# Minibinder substitutions against endonuclease YncB

The target was endonuclease YncB, a thermonuclease-family protein from Stella.

Target sequence: MTPHRSRPWLHAALCILALVSGACTQMDGGTPVATAPAAAPAPPPPPADQVNGRATVLEGDVLEIEGQRVRLQAVDAPDAKTAQGKRALIELKRIIGREPVRCDLVELEPPAPKGRQGWIGRCVAGGVDIAQELVRRGWARALQRYGDSYVIEEASARAAGRGMWPKPPPAKPATRQRQTG

Starting binder, 92 residues: MPGLSKEEREKFSPEELEAIDKLANILVEMIKENAGLPDKAERALIELLKIGLHQFAEEVKKKGLSKEEREKLAQQYKSALKKIFEEYLKNN

Modelled complex:
């Protein structure tokens, strides 16, 4: 057994050396607090940067872990009210299987008029990036506003006609086109 | 290993992002050209391409390359990733 991990920390080691020479000093300007009307309840503080435990799947791209609602970052499953959204939910359950789920909590969801505000996170089950696998299986779209996170996986799902994507037309015979020139 | 997140993209200049996006488009075309691979090989290709894109982005950021240098580097990455995957297929 060769536990030869890649050396991604080689770049981190170089960054550590650069940090020794530089100071990360942050100046927080104090803001005078004017008396304000009572605001809407603030969301609870993040419980930690991470949650870990048995997940309940709520929608094709939403789960709950240790009481925390977590929406998968950078993906968008079909609407939960549709047949495709229900199939996406089933598929997310299959991806997770019996594995505990660990999520890094990245940011708060935008407030919603109804429902509970939760977190947006990156989640892993059994060593699998579950958003990545959901997109690869064709049950979520890669969100363009999140850059390139899962565009390769979506391209793969589309090319193969997986999940919600239409089946591609049957392959034409090889490009043995006869030149008439 | 995901591709570049929104947060990661914010660390790059518009010119650097142009180079990163050009390579990403090339890699998407490689995926389309390799439709129909067995599941294991497709997963390997996806992971290889994502690793390559991430390494390219980091190298572009660290080296402060000119536009011409970024284009040359992207072509080198394309060629290297293609060769690595072809070798994977020969051995699997």
């Amino acid at each position: 057994m060769t536990p030869h991990r890649s050396r991604p920390w080689l770049h981190a080691a170089l960054c550590i050396l650069a940090l020794v020479s530089g100071a990360c000093t942050q100046m927080d300007g104090g803001t005078p607090v004017a008396t304000a009307p009572a605001a809407a309840p603030a969301p609870p503080p993040p419980p930690a940067d991470q949650v870990n435990g048995r997940a309940t799947v709520l929608e094709g791209d939403v789960l709950e872990i240790e009481g925390q609602r977590v929406r998968l970052q950078a993906v968008d499953a079909p609407d939960a009210k549709t047949a495709q959204g229900k199939r996406a939910l089933i598929e997310l359950k299959r991806i997770i299987g019996r594995e505990p789920v660990r999520c890094d909590l990245v940011e708060l969801e935008p407030p919603a008029p109804k429902g509970r505000q939760g977190w947006i996170g990156r989640c892993v089950a059994g060593g699998v990036d579950i958003a990545q696998e959901l997109v690869r299986r064709g049950w979520a779209r890669a969100l363009q506003r999140y850059g390139d996170s899962y565009v390769i996986e979506e391209a793969s799902a589309r090319a193969a006609g997986r999940g919600m994507w239409p089946k591609p037309p049957p392959a034409k015979p090889a490009t043995r086109q006869r030149q008439t020139g | 290993m995901p591709g570049l997140s929104k947060e990661e993209r914010e660390k790059f200049s518009p010119e650097e992002l142009e180079a990163i996006d050009k390579l990403a488009n090339i890699l998407v075309e490689m995926i389309k050209e390799n439709a129909g691979l067995p599941d294991k090989a497709e997963r390997a290709l996806i992971e290889l391409l994502k690793i390559g894109l991430h390494q390219f982005a980091e190298e572009v950021k660290k080296k402060g390359l000119s536009k011409e240098e970024r284009e040359k580097l992207a072509q080198q990455y394309k060629s290297a990733l293609k060769k690595i995957f072809e070798e994977y297929l020969k051995n699997n």

The starting site centred on the target's Tyr146–Tyr150 loop, the following helix bearing Ile152, and nearby Arg136. All structures and binding outcomes here were predicted by computer, not measured. Each step altered the working design, meaning the best binder so far, and substitutions always refer to the binder.

## Asp21Ser and Ile46Val

Asp21 sat near the target's like-charged Asp148, and Ile46 packed against target Arg136, Ile152 and Glu153. Computed binding was essentially unchanged, and neither substitution was kept. Val46 lost Arg136, and the shifted binder gave up backbone hydrogen bonds to the target loop, perhaps offsetting any relief from charge repulsion.

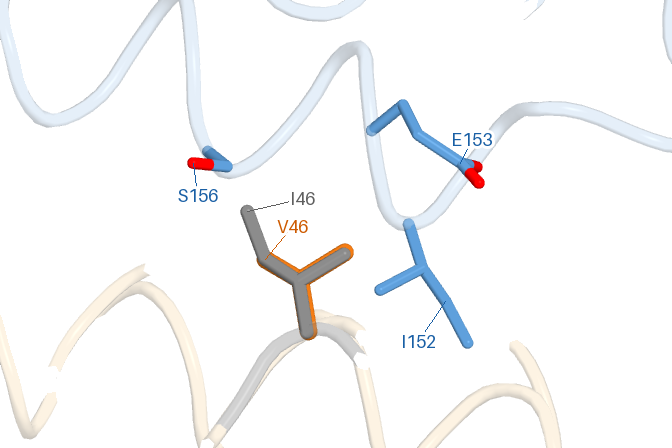
Ile46Val beside target Ile152, Glu153 and Ser156, with the old side chain gray, the new one orange and target residues blue. In every panel, a dashed line is a polar contact in that particular model; some don't hold up in repeat predictions, and the text doesn't count them.

## Glu47Lys

Glu47, in the binder's third helix, hydrogen-bonded to target Gln132. The variant scored below the working design. Lys47 found no lasting partner, so losing the hydrogen-bond acceptor may explain the drop.

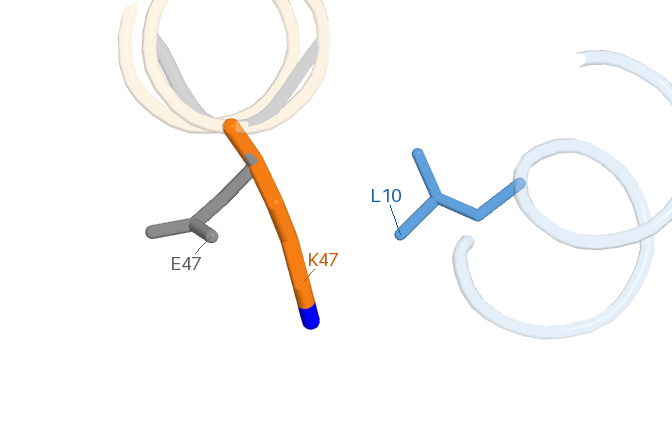
Glu47Lys with target Leu10.

## Ile31Asn

Ile31, in the second helix, rested on target Ile152, Ala155 and Ser156. The modelled interaction got weaker. Asn31 retained only Ile152, suggesting that a polar amide covered this largely nonpolar patch poorly.

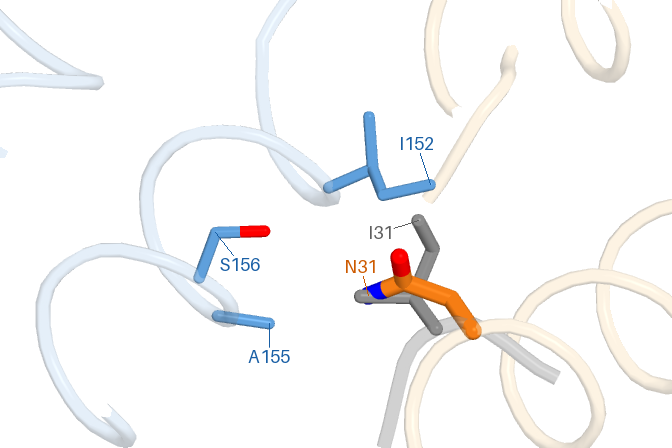
Ile31Asn with target Ile152, Ala155 and Ser156.

## Lys6Tyr and Arg43Tyr

Lys6 lay against target Tyr146, while Arg43 formed a salt bridge with target Glu133 and packed on like-charged Arg136. Computed binding went down. Tyr6 reached additional target residues and Tyr43 hydrogen-bonded to Arg136, but the Glu133 bridge disappeared, as did binder Asp39's bridge to Arg136. The lost charge pairs possibly outweighed the added packing.

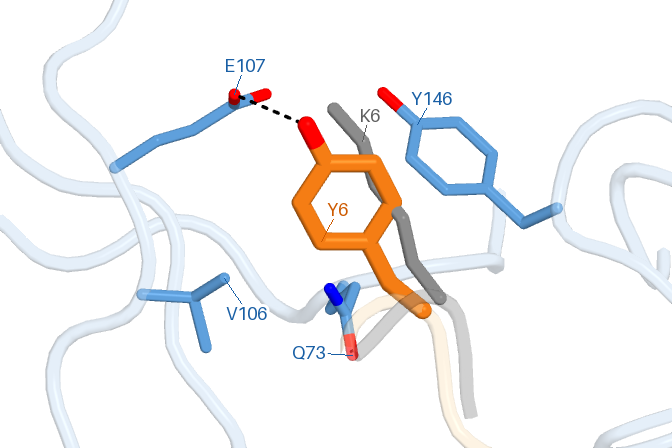
Lys6Tyr with target Gln73, Val106, Glu107 and Tyr146.

## Gly3Arg and Ile46Met

Gly3 made a backbone hydrogen bond with target Ser149, and Ile46 sat among target Arg136, Ile152 and Glu153. The pair scored far below the working design, with no reliable placement of the binder. Losing glycine's flexibility or isoleucine's branched shape could have been responsible.

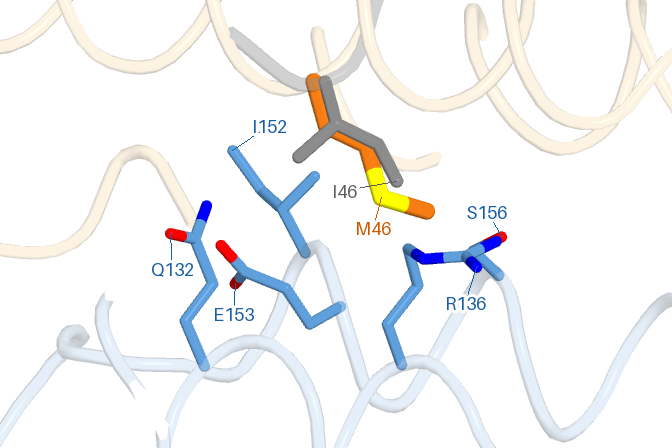
Ile46Met with target Arg136, Ile152 and Glu153.

## Glu7Arg and Ile31Leu

Glu7 paired with target Arg122 while lying near Glu107, and Ile31 covered the target's Ile152 patch. The modelled interaction got much weaker, leaving no dependable binding geometry. The charge reversal may have repelled Arg122, or leucine may have fitted the patch badly.

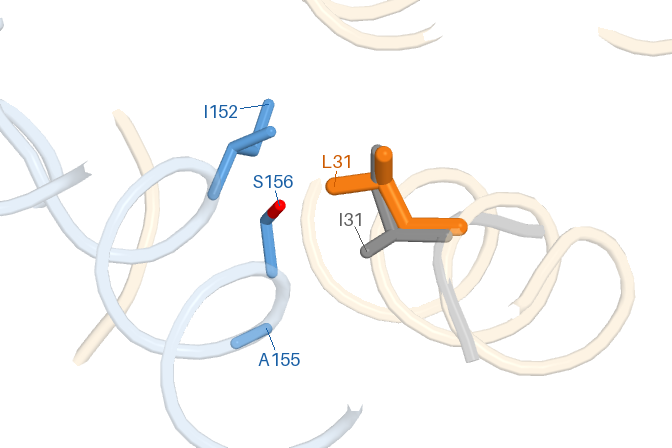
Ile31Leu with target Ile152, Ala155 and Ser156.

## Met30Ile

Met30, in the second helix, had no persistent contact with the target. Computed binding went up, and this variant became the working design. Ile30 made no lasting contact either, so its contacts did not explain the gain; an effect on the binder's own packing was possible.

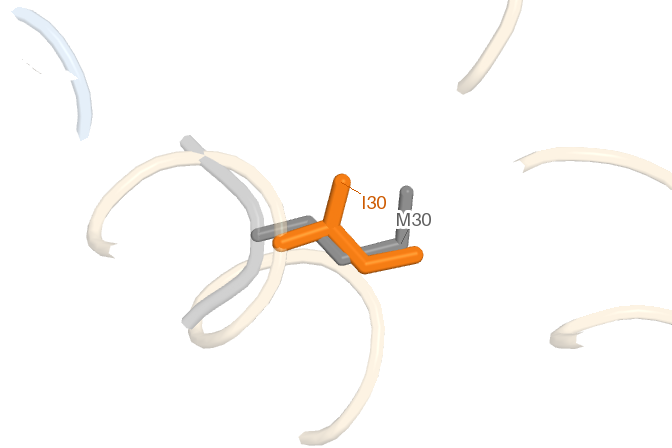
Met30Ile, with no target residue near enough to draw.

## Ile84Ala

Ile84, in the fourth helix, packed against Trp9, Ala13, Ile16 and Leu17 of the target's N-terminal helix. The variant scored about level with the working design and was not adopted. Ala84 reached only Ala13, suggesting that bulk here contributed little.

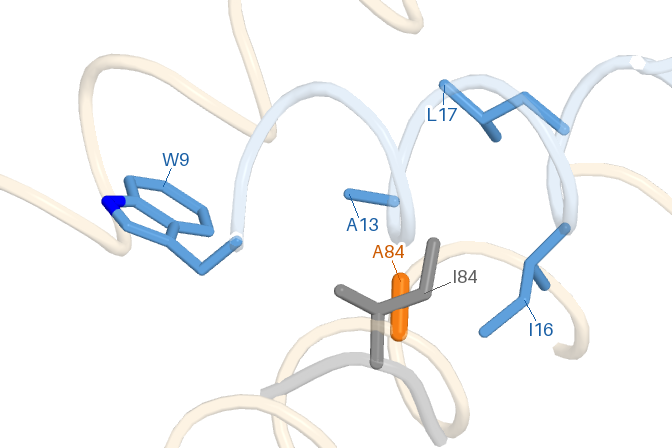
Ile84Ala with target Trp9, Ala13, Ile16 and Leu17.

## Leu4Glu and Lys63Arg

Leu4's backbone hydrogen-bonded to target Asp148 and Ser149, and Lys63 bonded to the backbone of target Ser21. The modelled interaction got stronger, and both substitutions were carried forward. Arg63 preserved its bond, while Glu4 left the loop. In the shifted complex, binder Gly3 bonded to target Ala74 and binder Leu17 met target Tyr146, an arrangement that may have supplied the gain.

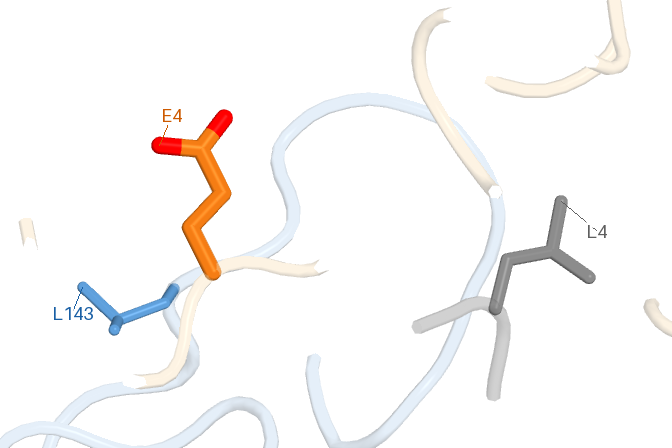
Leu4Glu with target Leu143.

## Pro2Ser and Glu4Leu

Pro2 now leaned on target Arg71, and Glu4 grazed target Glu107 and Leu143. This combination scored below the working design. Leu4 regained its backbone bond to target Asp148, which Ser2 only brushed. The binder lost its Ala74 bond and Leu17's contact with Tyr146, apparently an unfavorable exchange.

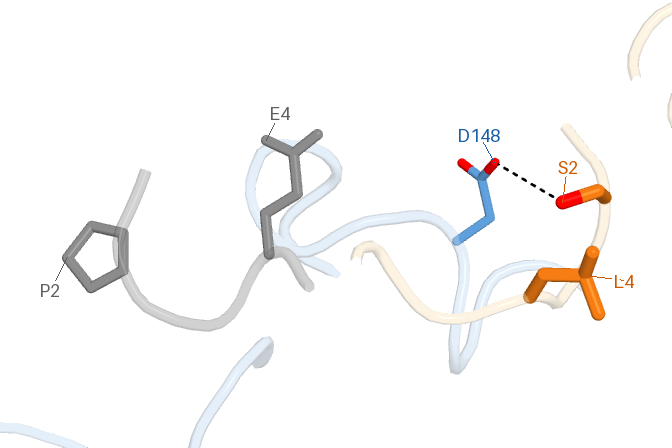
Glu4Leu and Pro2Ser with target Asp148.

## Leu17Phe and Val28Trp

In the second helix, Leu17 touched target Tyr146 and Val28 touched target Ala155. Computed binding fell. The aromatic rings also reached target Arg145 and Arg158, respectively, but the binder moved and its Ile31 left target Ile152. The extra bulk may have displaced better-fitting contacts.

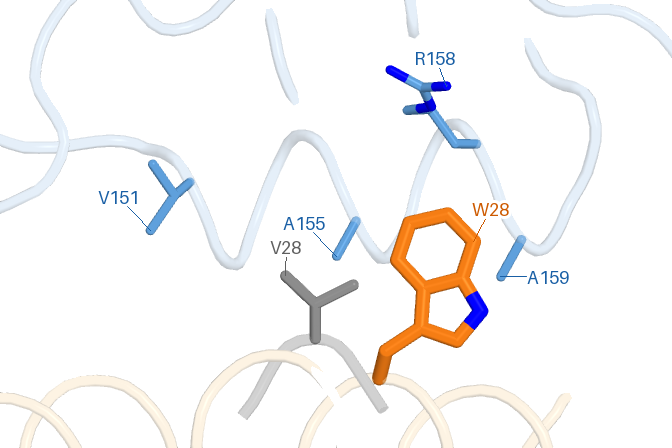
Val28Trp with target Val151, Ala155, Arg158 and Ala159.

## Glu4Leu

Glu4 had only glancing contact with target Glu107 and Leu143. Replacing it alone weakened the modelled interaction. Leu4 hydrogen-bonded through its backbone to target Ser149, and the binder again lost the Ala74 bond. In this background, glutamate seemed to help by influencing how the binder sat.

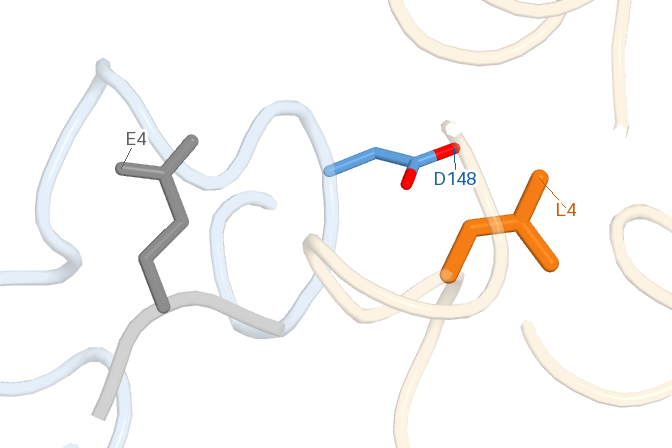
Glu4Leu with target Asp148.

## Glu4Thr, Arg43Leu, Gln55Glu and Leu81Ala

Glu4 skimmed the target, Arg43 bridged to target Glu133, and Gln55 and Leu81 both packed on target Leu17. The variant scored below the working design. Thr4 grazed target Arg145, Leu43 kept only Arg136, and Glu55 and Ala81 lost steady contact. Uncovering the target's hydrophobic Leu17 was one plausible cost among several.

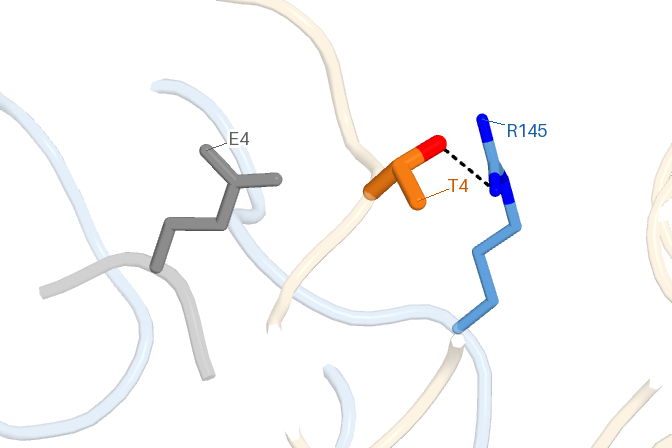
Glu4Thr with target Arg145.

## Glu4Val and Leu49Ile

Glu4 lay lightly against target Glu107 and Leu143, and Leu49 packed on target Ile152. Computed binding dropped sharply. Val4 had no stable partner, and although Ile49 still met Ile152, binder Ile31 lost both Ile152 and Ala155. Either substitution could have pulled the binder off that patch.

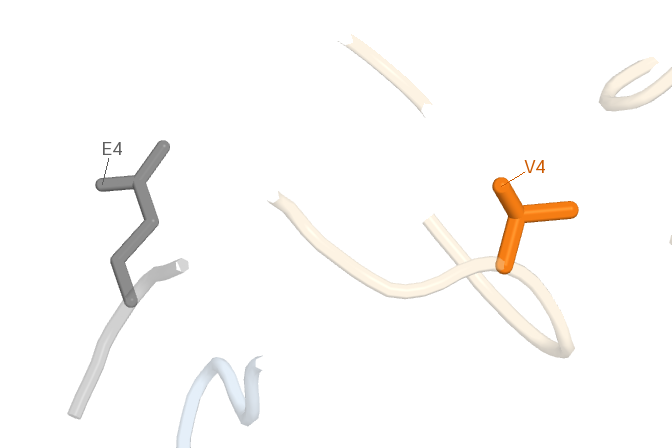
Glu4Val, with no target residue near enough to draw.

## Leu49Pro and Tyr77Ala

Leu49 contacted target Ile152, while Tyr77 covered target Leu17 and Val20. The modelled interaction became far weaker, and the binder could not be placed with confidence. Proline probably disrupted the third helix, and alanine removed a broad packing surface.

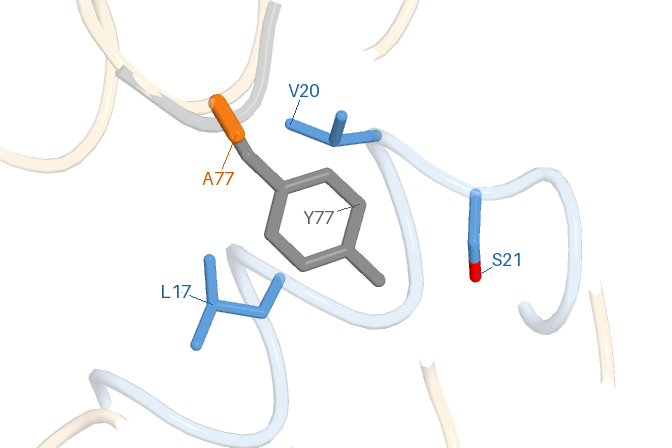
Tyr77Ala with target Leu17, Val20 and Ser21.

## Leu27Ile, Glu47Gln, Leu48Arg and Leu49Arg

Leu27 and Leu49 packed on target Ile152, Glu47 now paired with target Arg7, and Leu48 rested on target Trp9. The variant scored far below the working design and yielded no trustworthy complex. Putting charged arginines at hydrophobic contacts was a likely cause, though not separable from the other substitutions.

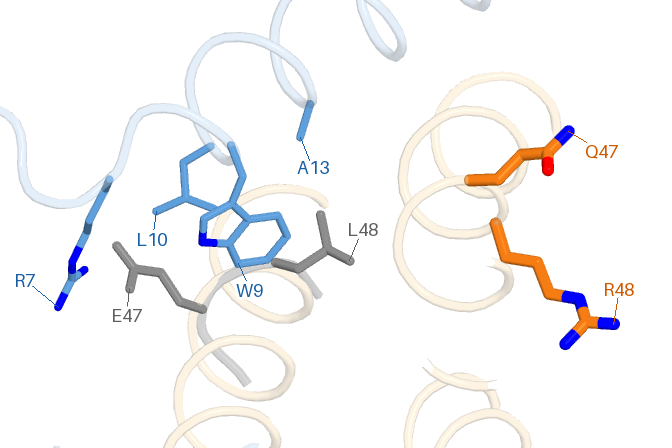
Leu48Arg and Glu47Gln with target Arg7, Trp9, Leu10 and Ala13.

## Pro2Ser, Glu4Leu, Ala24Lys and Arg43Val

Pro2 touched target Arg71, Glu4 grazed target Glu107 and Leu143, Ala24 brushed target Ile152, and Arg43 bridged to target Glu133 beside Arg136. Computed binding rose, and all four substitutions entered the working design.

Ser2 packed on target Ser149, and the backbones of Gly3, Leu4 and Lys6 bonded to the target loop. Lys24 formed a salt bridge with target Asp148, while Val43 packed on Arg136 without repelling it. Since Pro2Ser with Glu4Leu had scored lower before, the gain depended on adding Ala24Lys, Arg43Val or both, plausibly through better charge matching.

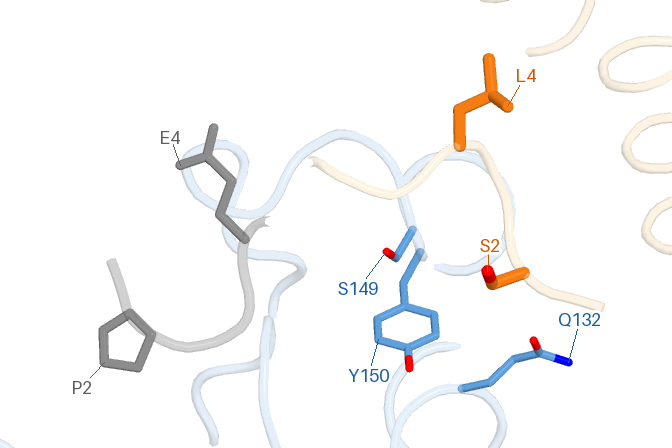
Pro2Ser and Glu4Leu with target Gln132, Ser149 and Tyr150.

## Gly3Tyr, Asp39Thr, Ala44Pro and Glu59Thr

Gly3 bonded to target Ser149, Asp39 bridged to target Arg136, Ala44 touched target Trp9, and Glu59 lay on target Ser21. The modelled interaction got much weaker. Tyr3 and Thr39 kept only marginal contact, whereas Pro44 still met Trp9 and Thr59 hydrogen-bonded to Ser21. The lost backbone bond, the lost salt bridge and a proline in the third helix could each have contributed.

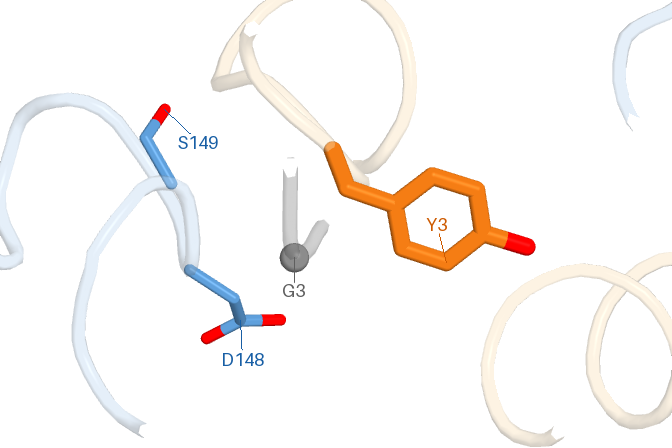
Gly3Tyr with target Asp148 and Ser149.

## The resulting design

The best design came from the Pro2Ser, Glu4Leu, Ala24Lys and Arg43Val step. It retained Met30Ile and Lys63Arg, with position 4 back at its original leucine. Its predicted binding was far above the starting binder's, with a confidently modelled interface.

Final sequence: MSGLSKEEREKFSPEELEAIDKLKNILVEIIKENAGLPDKAEVALIELLKIGLHQFAEEVKKRGLSKEEREKLAQQYKSALKKIFEEYLKNN

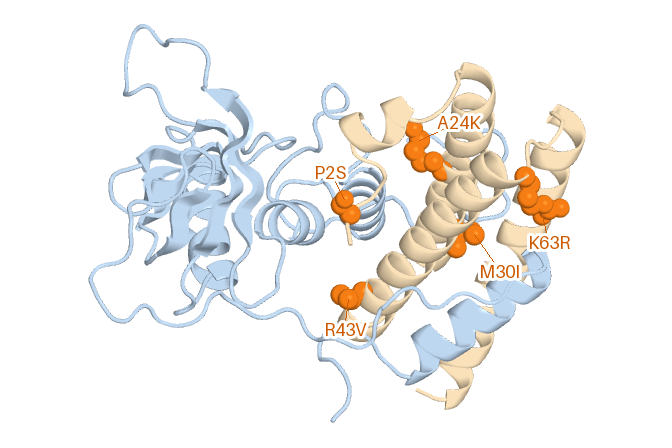
The final complex, with the target pale blue, the binder pale orange and side chains differing from the start as orange spheres.

## What the predictions favored

The predictions favored nonpolar side chains at binder positions 27, 28, 31 and 46, covering target Ile152 and Ala155, with the clearest evidence for Ile31. Binder Leu48, Tyr77 and Leu81 covered the target's hydrophobic N-terminal helix, where Ile84 could shrink without evident cost. Away from the interface, isoleucine was preferred to methionine at position 30.

The target loop was held by backbone bonds from binder Gly3, Leu4 and Lys6, although the preferred residue at position 4 appeared to depend on the rest of the sequence. Complementary charges surrounded the packing: binder Arg9 and Lys24 faced target Asp148, Asp39 faced Arg136, Glu42 faced Arg162, and Lys50 faced Glu153. Uncharged Val43 lay against Arg136.

Lysine at 47 and asparagine at 31 were individually disfavored. Helical prolines, arginines at hydrophobic contacts, large replacements for Gly3 and added aromatic bulk also looked best avoided, though each was tested only alongside other substitutions.